Reshaping a nanobody interface against MftB

The target is MftB, a mycofactocin biosynthesis chaperone from an Acidimicrobiaceae bacterium, possibly one domain of it: MIDLKLRYRLADGIAIRKESFGAISYNQLTRQLVVITGGDVIPLIQAMGGYESLSEVMDQVLAGHDHMEIISAMNDLESRGVICETTA

The starting binder is a nanobody: EVQLVESGGGLVQAGGSLRLSCAASGSTFSIVPSRWYRQAPGKQRELVASILLSGNTYYVDSVKGRFTISRDNAENTLYLQMNSLKPEDTAVYYCWDLRGGPNFRDYWGQGTQVTVSS

A model of the two together, with the target as the first chain:
């Protein structure tokens, strides 16, 4: 479960390749492949490492847009090992 | 590398219309979110409109019902249709894109002047 107050990053081994339908996330360490079809999350997961929290990067990337569908997508990506919390 | 070039600005009387265009190049995909900002002289830059990959749109209250943001993914072009223009809409209009990565880099166009005379 993601925590909006925390900083997140791509998990170790993850490479993202943009595609017309969204993106493919490939974990070079586990060989796991995750297809990302809701493209609105892609700029967020690529930018999140430069912000102190998910809430900050979501405000920047989504501006005035509703965040709820993106929060759901982020929880799914965390559960599949695409993103993880950045520990200090 | 993404390059953003705005066009379509000009001088128009109040009540008139303009259509701004922003061409984006150097990417294999449409860049999202895509936004229009504006800045009047001596004022802070403000967000005008935004469109996500899903097609979901956002508008600042002062332009709702008058402005329409759209994107043509085949031409990699962002548009802002501006109707019922008011003198308070006078500003330099910028398109904007965010390129993700460890060193975040905003891309701004050079801007196009919109002047609405009363």
């Amino acid at each position: 479960m993601i925590d909006l107050k925390l900083r997140y990053r791509l998990a170790d081994g993850i490479a993202i390749r943009k595609e017309s339908f969204g993106a493919i996330s490939y974990n070079q360490l586990t060989r796991q492949l995750v297809v990302i079809t809701g493209g609105d999350v892609i700029p967020l997961i690529q930018a999140m490492g430069g912000y102190e929290s998910l809430s900050e990067v979501m405000d920047q990337v989504l501006a005035g847009h509703d965040h709820m569908e993106i929060i759901s997508a982020m929880n799914d990506l965390e559960s599949r090992g695409v993103i993880c919390e950045t520990t200090a | 590398e993404v390059q953003l070039v705005e066009s379509g600005g000009g001088l128009v009387q109040a009540g008139g219309s303009l259509r701004l265009s922003c061409a984006a190049s150097g990417s294999t995909f449409s860049i999202v979110p895509s936004r229009w900002y504006r800045q009047a002289p001596g004022k802070q830059r403000e967000l005008v409109a935004s469109i996500l990959l899903s097609g979901n749109t956002y508008y600042v209250d002062s332009v709702k019902g008058r402005f329409t943001i759209s994107r043509d993914n085949a031409e990699n072009t962002l548009y802002l249709q501006m109707n019922s223009l008011k003198p308070e809409d006078t500003a330099v209009y910028y398109c904007w894109d965010l390129r993700g990565g460890p060193n975040f880099r905003d891309y701004w166009g050079q801007g196009t002047q919109v002047t609405v005379s009363s």

Residues are numbered sequentially along each chain, not by an antibody scheme. The site on the target comprises helical residues from Gly39 to Gly50, a second helical patch from Gln60 to Leu62, and the loop of Ala63, Gly64 and His65, with Lys18 on a nearby strand. The binder's CDR1 meets the second patch, CDR2 reaches between target Asp40 and His65, and CDR3 touches target Ala47, Gly50 and Val61. All structures and binding effects here are computed; none is measured. Each step changes the best design so far, called the parent.

The first step is L52D/Y58H/L98M. Binder Leu52 rests against target Asp40, Leu62 and His65, Tyr58 against target Gly64 and His65, and Leu98 against target Val61. With these changes, predicted binding suffers, and the parent stays. No reliable binding arrangement emerges. An aspartate beside target Asp40 may be repelled, though any of the changes could contribute.

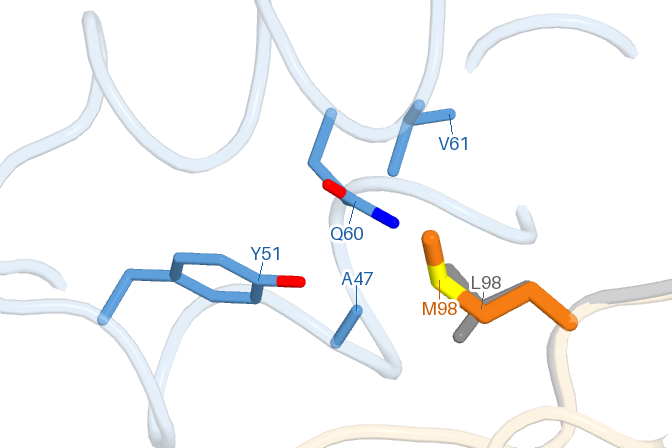
L98M on the parent's pose near target Ala47, Tyr51, Gln60 and Val61, with the old side chain gray, the new orange and the target blue. Here and below, any dashes link polar atoms that lie close in one sampled model; a bond that most other predictions lack is treated as absent in the text.

L53S/N56S alters CDR2, where the Leu53 backbone hydrogen-bonds to target Asp40 and Asn56 grazes target His65. When it is applied, binding should remain about the same, so the parent is retained. Ser53 loses the backbone bond while Ser56 gains a hydrogen bond to target His65, and the two effects may cancel.

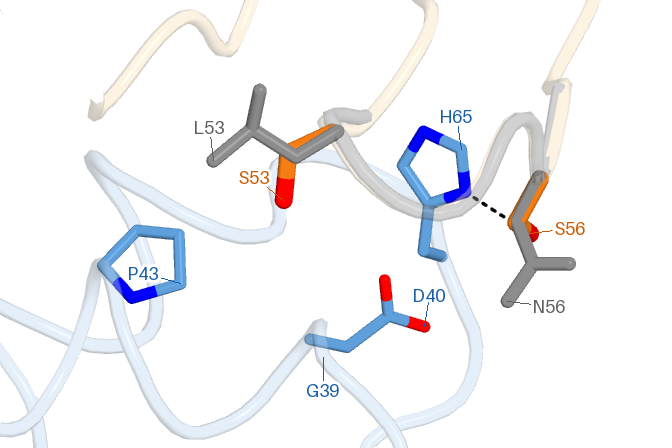
L53S/N56S near target Gly39, Asp40, Pro43 and His65, with the parent laid onto the new pose.

R35I/Y58T replaces Tyr58 together with Arg35 of CDR1, which hydrogen-bonds to the target backbone at Gln60 and Val61 and touches Ala63. Carrying the pair, the binder is predicted to bind worse than the parent. Its placement is uncertain, but an isoleucine side chain cannot donate the hydrogen bonds that arginine offers to backbone carbonyls.

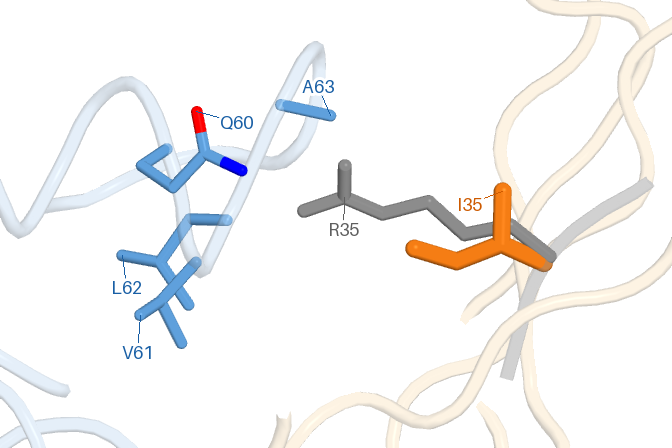
R35I on the parent's pose, beside target Gln60 through Ala63.

S50Y changes only a CDR2 serine that nestles against target His65 and hydrogen-bonds to it. Following this change, modelled binding is reduced. No dependable complex forms, which suggests that a position so close to the histidine lacks room for an aromatic ring.

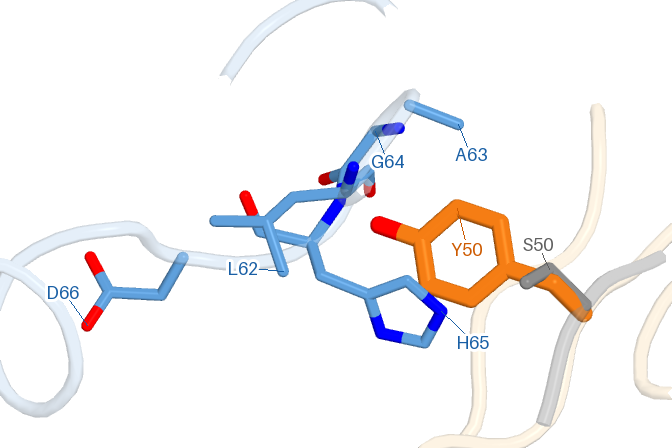
S50Y on the parent's pose, beside target Leu62 through Asp66.

In P33Y/I51V/L52E, binder Pro33 has no steady partner, Ile51 only brushes target His65, and Leu52 lies among target Asp40, Leu62 and His65. The combination is predicted to disfavor binding. New contacts cannot be assigned, but an acid at position 52 again puts like charges together, a plausible cost.

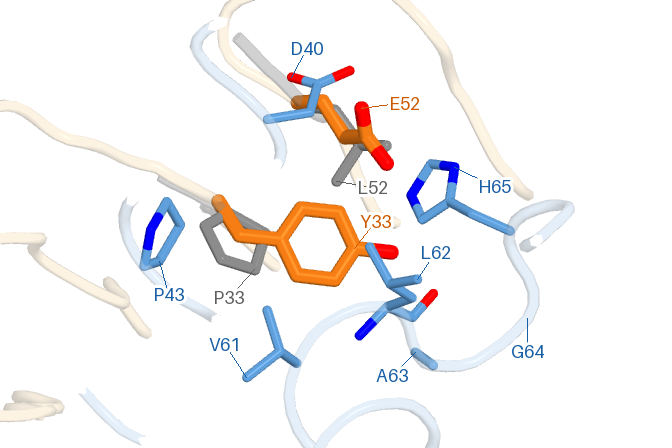
L52E and P33Y on the parent's pose, near target Asp40, Pro43, Val61 and His65.

F104I changes a CDR3 ring that lies on target Ala47 and Gly50. Here predicted binding improves, and the variant becomes the parent. Ile104 keeps the contact with target Ala47. A compact, branched side chain may fit these small helical residues better, although the contacts alone do not explain the gain.

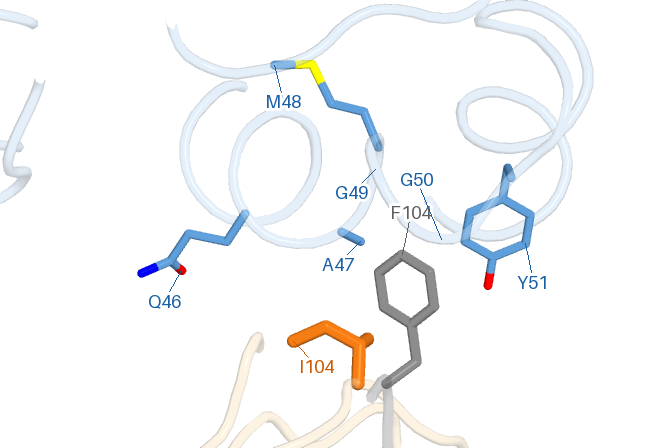
F104I beside target Gln46 through Tyr51.

S30G/I51F changes two marginal contacts, Ser30 near target Lys18 and Ile51 near target His65. When it is applied, binding should weaken greatly. The model cannot place the binder with confidence. Such faint contacts hardly account for this, so the cause may lie in the binder's own packing or loop shape.

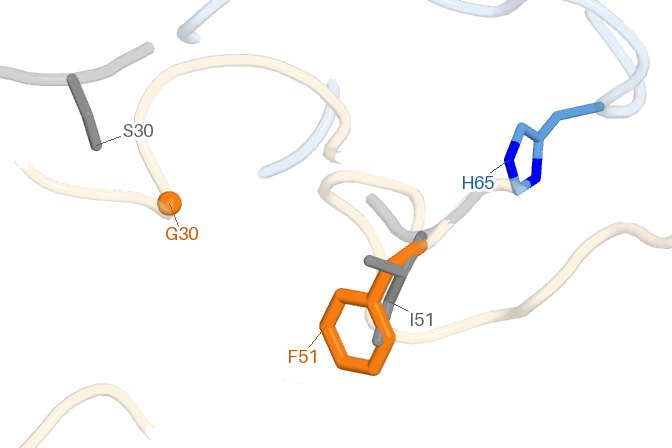
S30G/I51F on the parent's pose, with target His65.

R35Y/Y58I removes the arginine that bonds to the target backbone and the ring covering target Gly64 and His65. Carrying these changes, the binder is expected to bind far worse than the parent. No convincing pose results. Tyrosine can donate a hydrogen bond, but probably cannot imitate arginine's flexible reach and multiple donors.

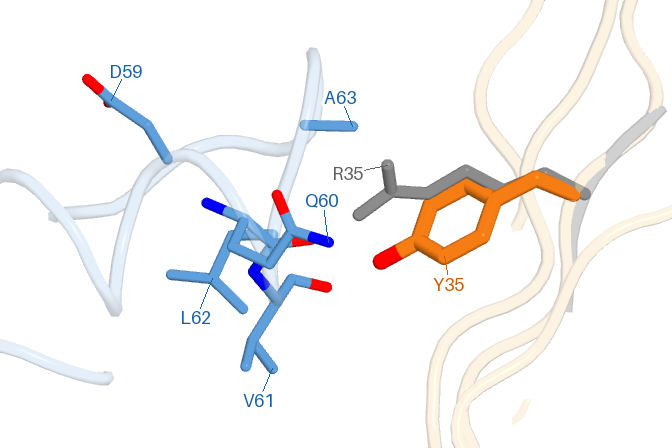
R35Y on the parent's pose, beside target Asp59 through Ala63.

R35S/Y58L replaces the same two residues, facing target Gln60 and Val61 and the His65 loop. Following it, computed binding is sharply reduced, again without a settled pose. Serine is probably too short to reach the target backbone, though its effect cannot be separated from the loss of Tyr58.

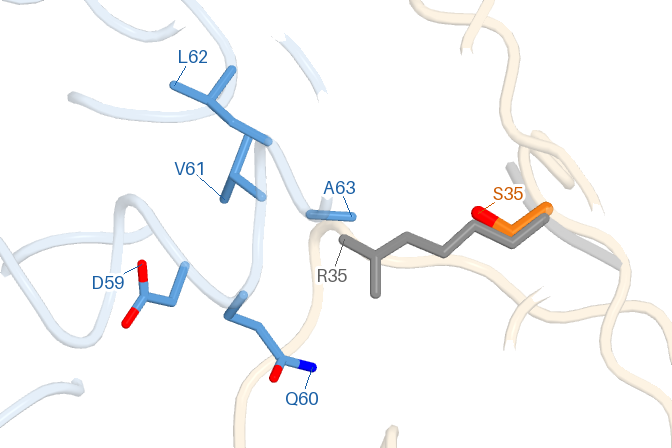
R35S on the parent's pose, beside target Asp59 through Ala63.

S30D/P33A/L53S spans CDR1 and CDR2. In the current parent, Ser30 grazes target Lys18, Pro33 rests on target Val61, and Leu53 lies on target Gly39 and Pro43 with its backbone bonded to Asp40. The set is predicted to favor binding and joins F104I in the parent.

Asp30 forms a salt bridge with target Lys18, Ala33 scarcely reaches target Val61, and Ser53 hydrogen-bonds to target Gln46. Unchanged binder residues also adjust: the Ile31 backbone bonds to target Gln46 and Val32 settles on target Pro43 and Gln46, while Ser54 gives up its backbone bond to target Asp40. Smaller side chains may let CDR1 approach the helix, but no single change can be credited.

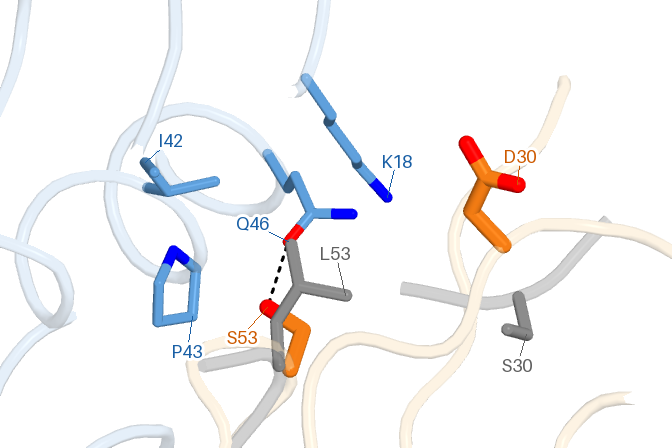
L53S and S30D near target Lys18, Pro43 and Gln46, with the parent laid onto the new pose.

In S50L/T57A/W96F, Ser50 holds target His65, while Thr57 and Trp96 only skim target His65 and Gln60, respectively. Predicted binding suffers badly, and no trustworthy complex is found. Like tyrosine before it, leucine adds bulk at position 50 and may crowd the histidine, although the other changes could also matter.

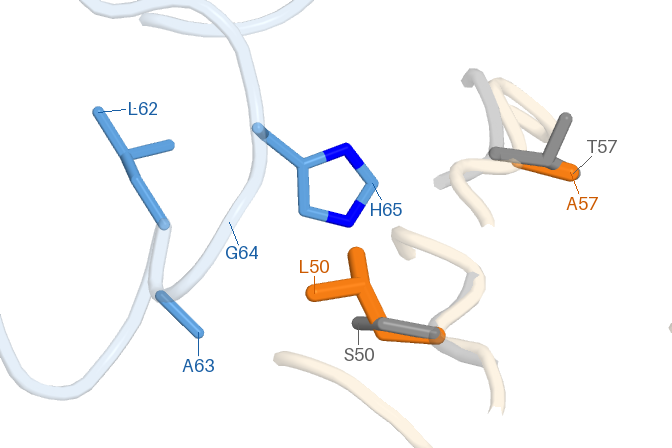
S50L and T57A on the parent's pose, beside target Leu62 through His65.

R35S/L52G/N56R involves Arg35, bonded to the target backbone; Leu52, now among target Asp40, Pro43, Val61 and His65; and Asn56, now hydrogen-bonded to target Asp40. When it is applied, binding should weaken severely. The pose is unresolved. Arginine might complement the target's acid, but probably cannot repay the loss of both a polar anchor and a central nonpolar side chain.

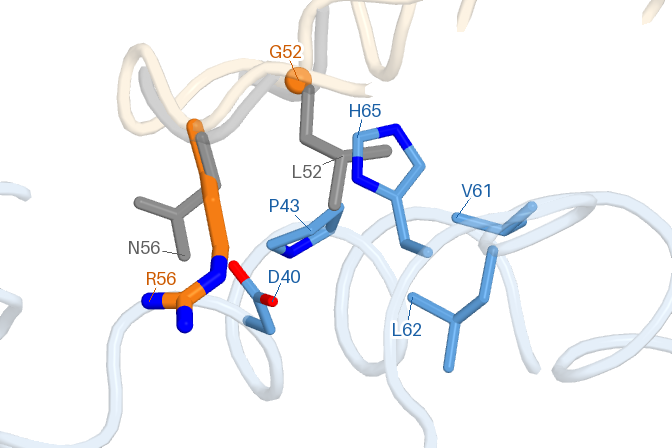
N56R and L52G on the parent's pose, near target Asp40, Pro43, Val61 and His65.

L52F/S53G/Y58F enlarges that central leucine and removes the hydroxyls of Ser53, which bonds to target Gln46, and Tyr58, which covers target Gly64 and His65. This binder is predicted to bind far worse than the parent. Without a reliable pose, crowding at position 52, a looser loop and the missing hydroxyls all remain possible causes.

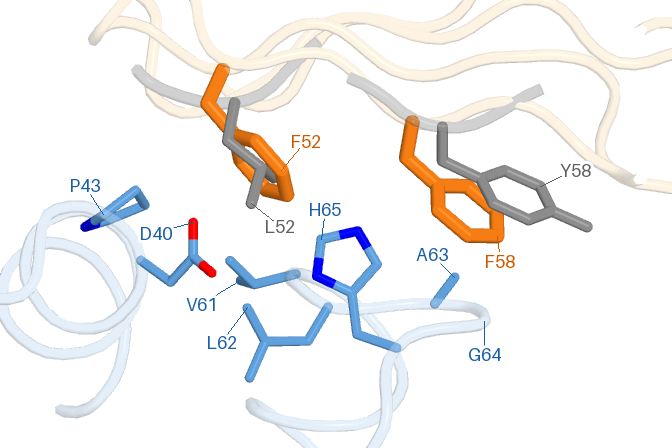
L52F and Y58F near target Asp40, Pro43 and Val61 through His65.

N56S/G100V changes Asn56, which leans on and bonds to target Asp40, and Gly100 of CDR3, which has no steady contact. Following it, modelled binding is enhanced, and both changes pass into the parent. Ser56 keeps the hydrogen bond, Val100 meets target Gln46, and binder Val32 extends to target Ala47. The salt bridge from Asp30 to target Lys18 disappears. Added packing along the helix plausibly outweighs it, though neither change is tested alone.

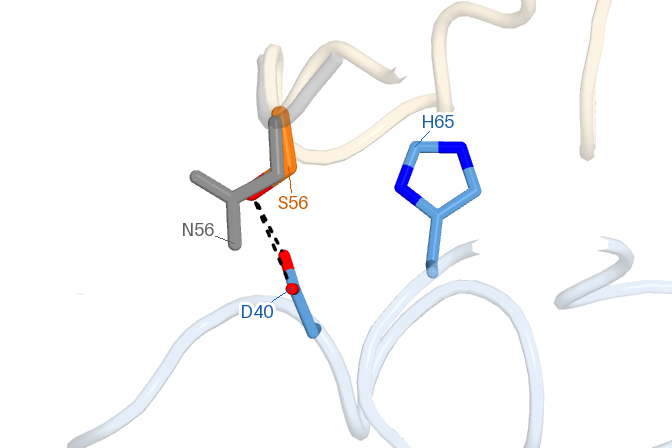
N56S with target Asp40 and His65.

S53T/S56Q/Y58L replaces the serines bonded to target Gln46 and Asp40, along with the ring on the target's His65 loop. It strongly disfavors predicted binding. Leu58 still covers that loop, but Gln56 makes only faint contacts, and Thr53 bonds through its backbone to target Asp40. Binder Ile31 and Val32 lose their hold on target Gln46, and Val32 leaves target Ala47. The bridge to target Lys18 returns, apparently a poor exchange for this grip on the helix.

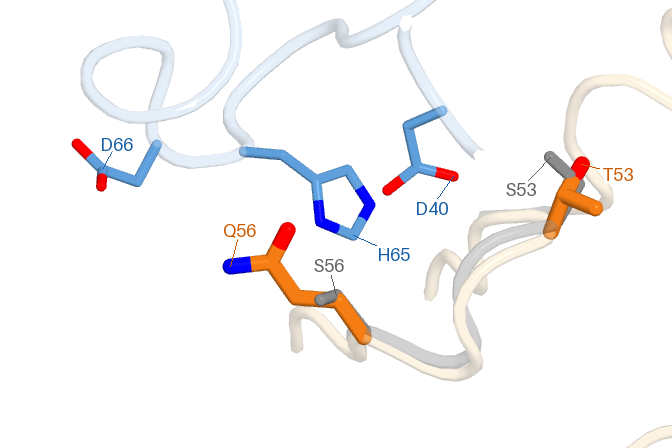
S53T and S56Q near target Asp40, His65 and Asp66, with the parent laid onto the new pose.

L52I/S53N/L98R changes the central leucine, the serine on target Gln46, and Leu98, which now just brushes target Tyr51 and Val61. Computed binding suffers heavily. The pose shifts: Ile52 trades target Pro43 and Val61 for Leu62, Asn53 bonds to target Gly39 and Asp40, and Arg98 bonds to target Gln60. The bridge to target Lys18 reappears, but CDR1 again releases target Gln46 and Ala47. New hydrogen bonds seem of little use when the binder is displaced from these residues.

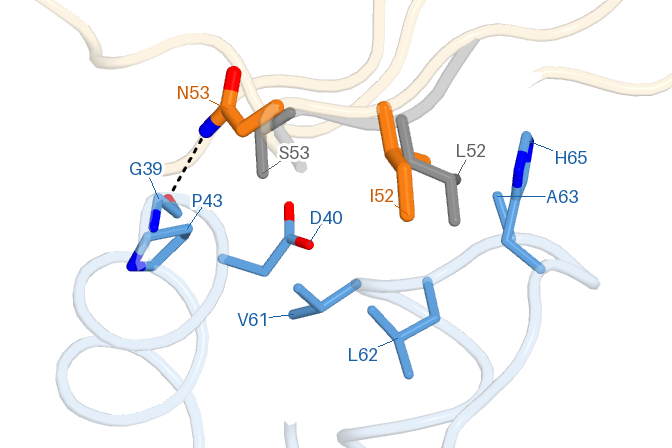
L52I and S53N near target Gly39, Asp40, Leu62 and His65, with the parent laid onto the new pose.

V32E changes a single CDR1 residue seated among target Pro43, Gln46, Ala47 and Val61. When it is applied, binding should weaken greatly. Glu32 forms a salt bridge with target Lys18 and keeps Pro43 and Gln46, but leaves Ala47 and Val61. Binder Ile31 and Ser53 lose their bonds to target Gln46, and Ile104 loses a contact with target Tyr51, although Val100 gains target Ala47. This mostly nonpolar seat probably accommodates a charge poorly, even with a partner in reach.

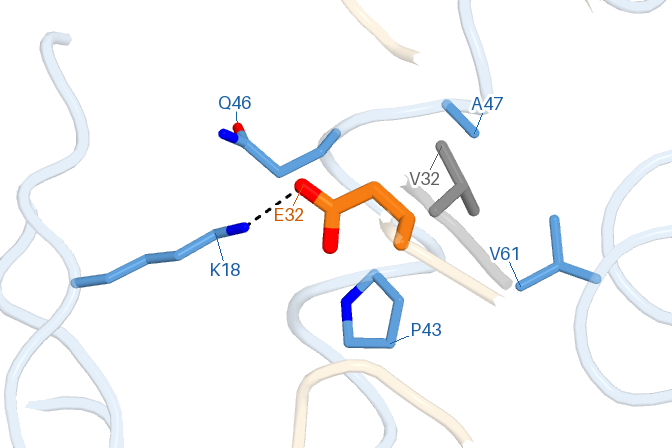
V32E among target Lys18, Pro43, Gln46, Ala47 and Val61.

L52S/S56R changes the leucine spanning target Asp40, Pro43, Val61 and His65, and the serine bonded to target Asp40. Carrying both, the binder is expected to bind far worse than the parent. Arg56 forms salt bridges with target Asp40 and Glu69, and Asp30 engages target Lys18 and Gln46, but Ser52 hardly reaches the surface. Binder Ile31, Arg35 and Ser50 lose their bonds to target Gln46, Val61 and His65, respectively. The leucine's packing may be what keeps those surrounding bonds aligned.

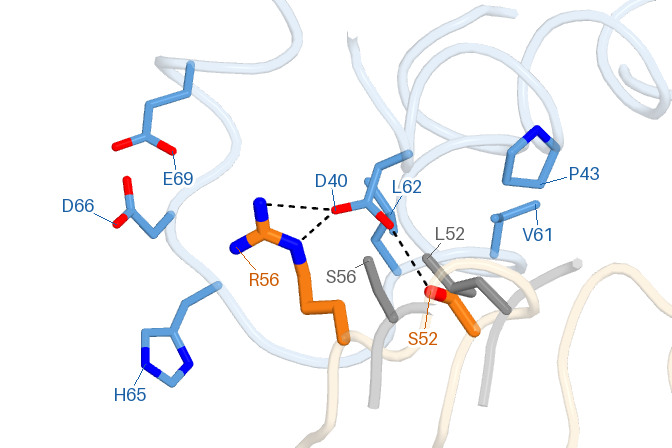
L52S/S56R near target Asp40, Val61, His65 and Glu69.

S53L/S56N restores the starting residues in place of the serines bonded to target Gln46 and Asp40. Following it, predicted binding is reduced. Asn56 keeps the bond to target Asp40, Leu53 lies on target Pro43, and the bridge to target Lys18 returns, but CDR1 loses its contacts with target Gln46 and Ala47. The serine pair made little difference in the starting design, so its value appears to depend on the other changes now present.

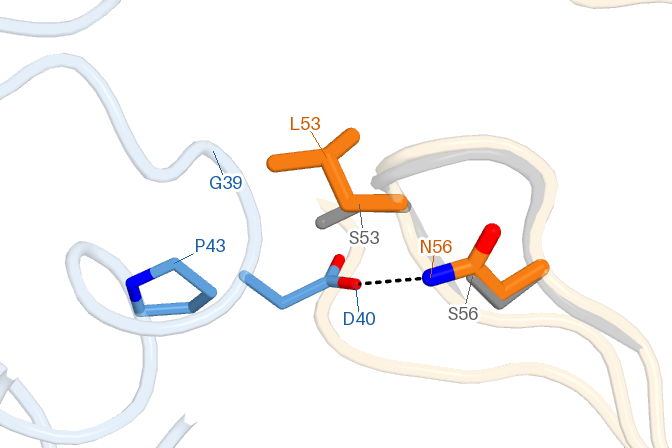
S53L/S56N near target Gly39, Asp40 and Pro43, with the parent laid onto the new pose.

The best design therefore carries S30D/P33A/L53S/N56S/G100V/F104I. It is predicted to bind far better than the start, with moderate confidence in the modelled interface. Its sequence is: EVQLVESGGGLVQAGGSLRLSCAASGSTFDIVASRWYRQAPGKQRELVASILSSGSTYYVDSVKGRFTISRDNAENTLYLQMNSLKPEDTAVYYCWDLRVGPNIRDYWGQGTQVTVSS

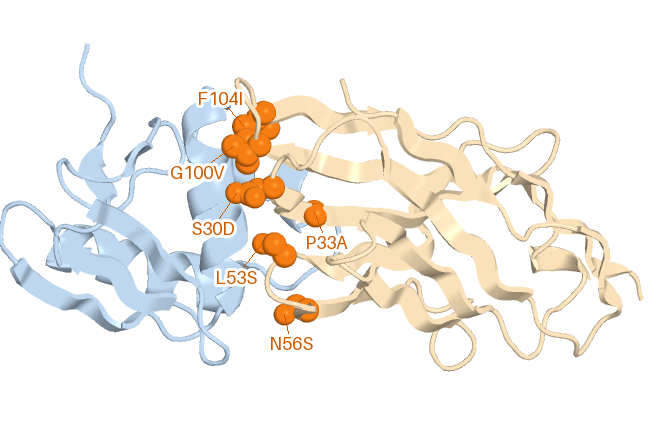
The final complex, with the target pale blue, the binder pale orange and the side chains that differ from the start as orange spheres.

The predictions favor a binder that holds the target helix around Gln46 while staying anchored from target Gln60 to His65. Along the helix, they favor compact nonpolar side chains at binder positions 32, 100 and 104, with Ser53 and the Ile31 backbone hydrogen-bonding to target Gln46. Single changes support Val32 and Ile104 directly. Binder Leu52 bridges the two parts of the site, and small hydroxyl side chains at 54 and 56 satisfy target Asp40. On the other side, the favored residues are a long donor, Arg35, for the target backbone, a small Ser50 against target His65, and the Tyr58 ring over the target loop. The evidence for Arg35, Leu52 and Tyr58 is consistent but comes only from combined changes.

The predictions argue against bulk at position 50, an acid at 32, and replacing Leu52 with a charged, smaller or differently shaped residue. They also discourage trading close packing and the hydrogen bonds to target Gln46 for additional salt bridges.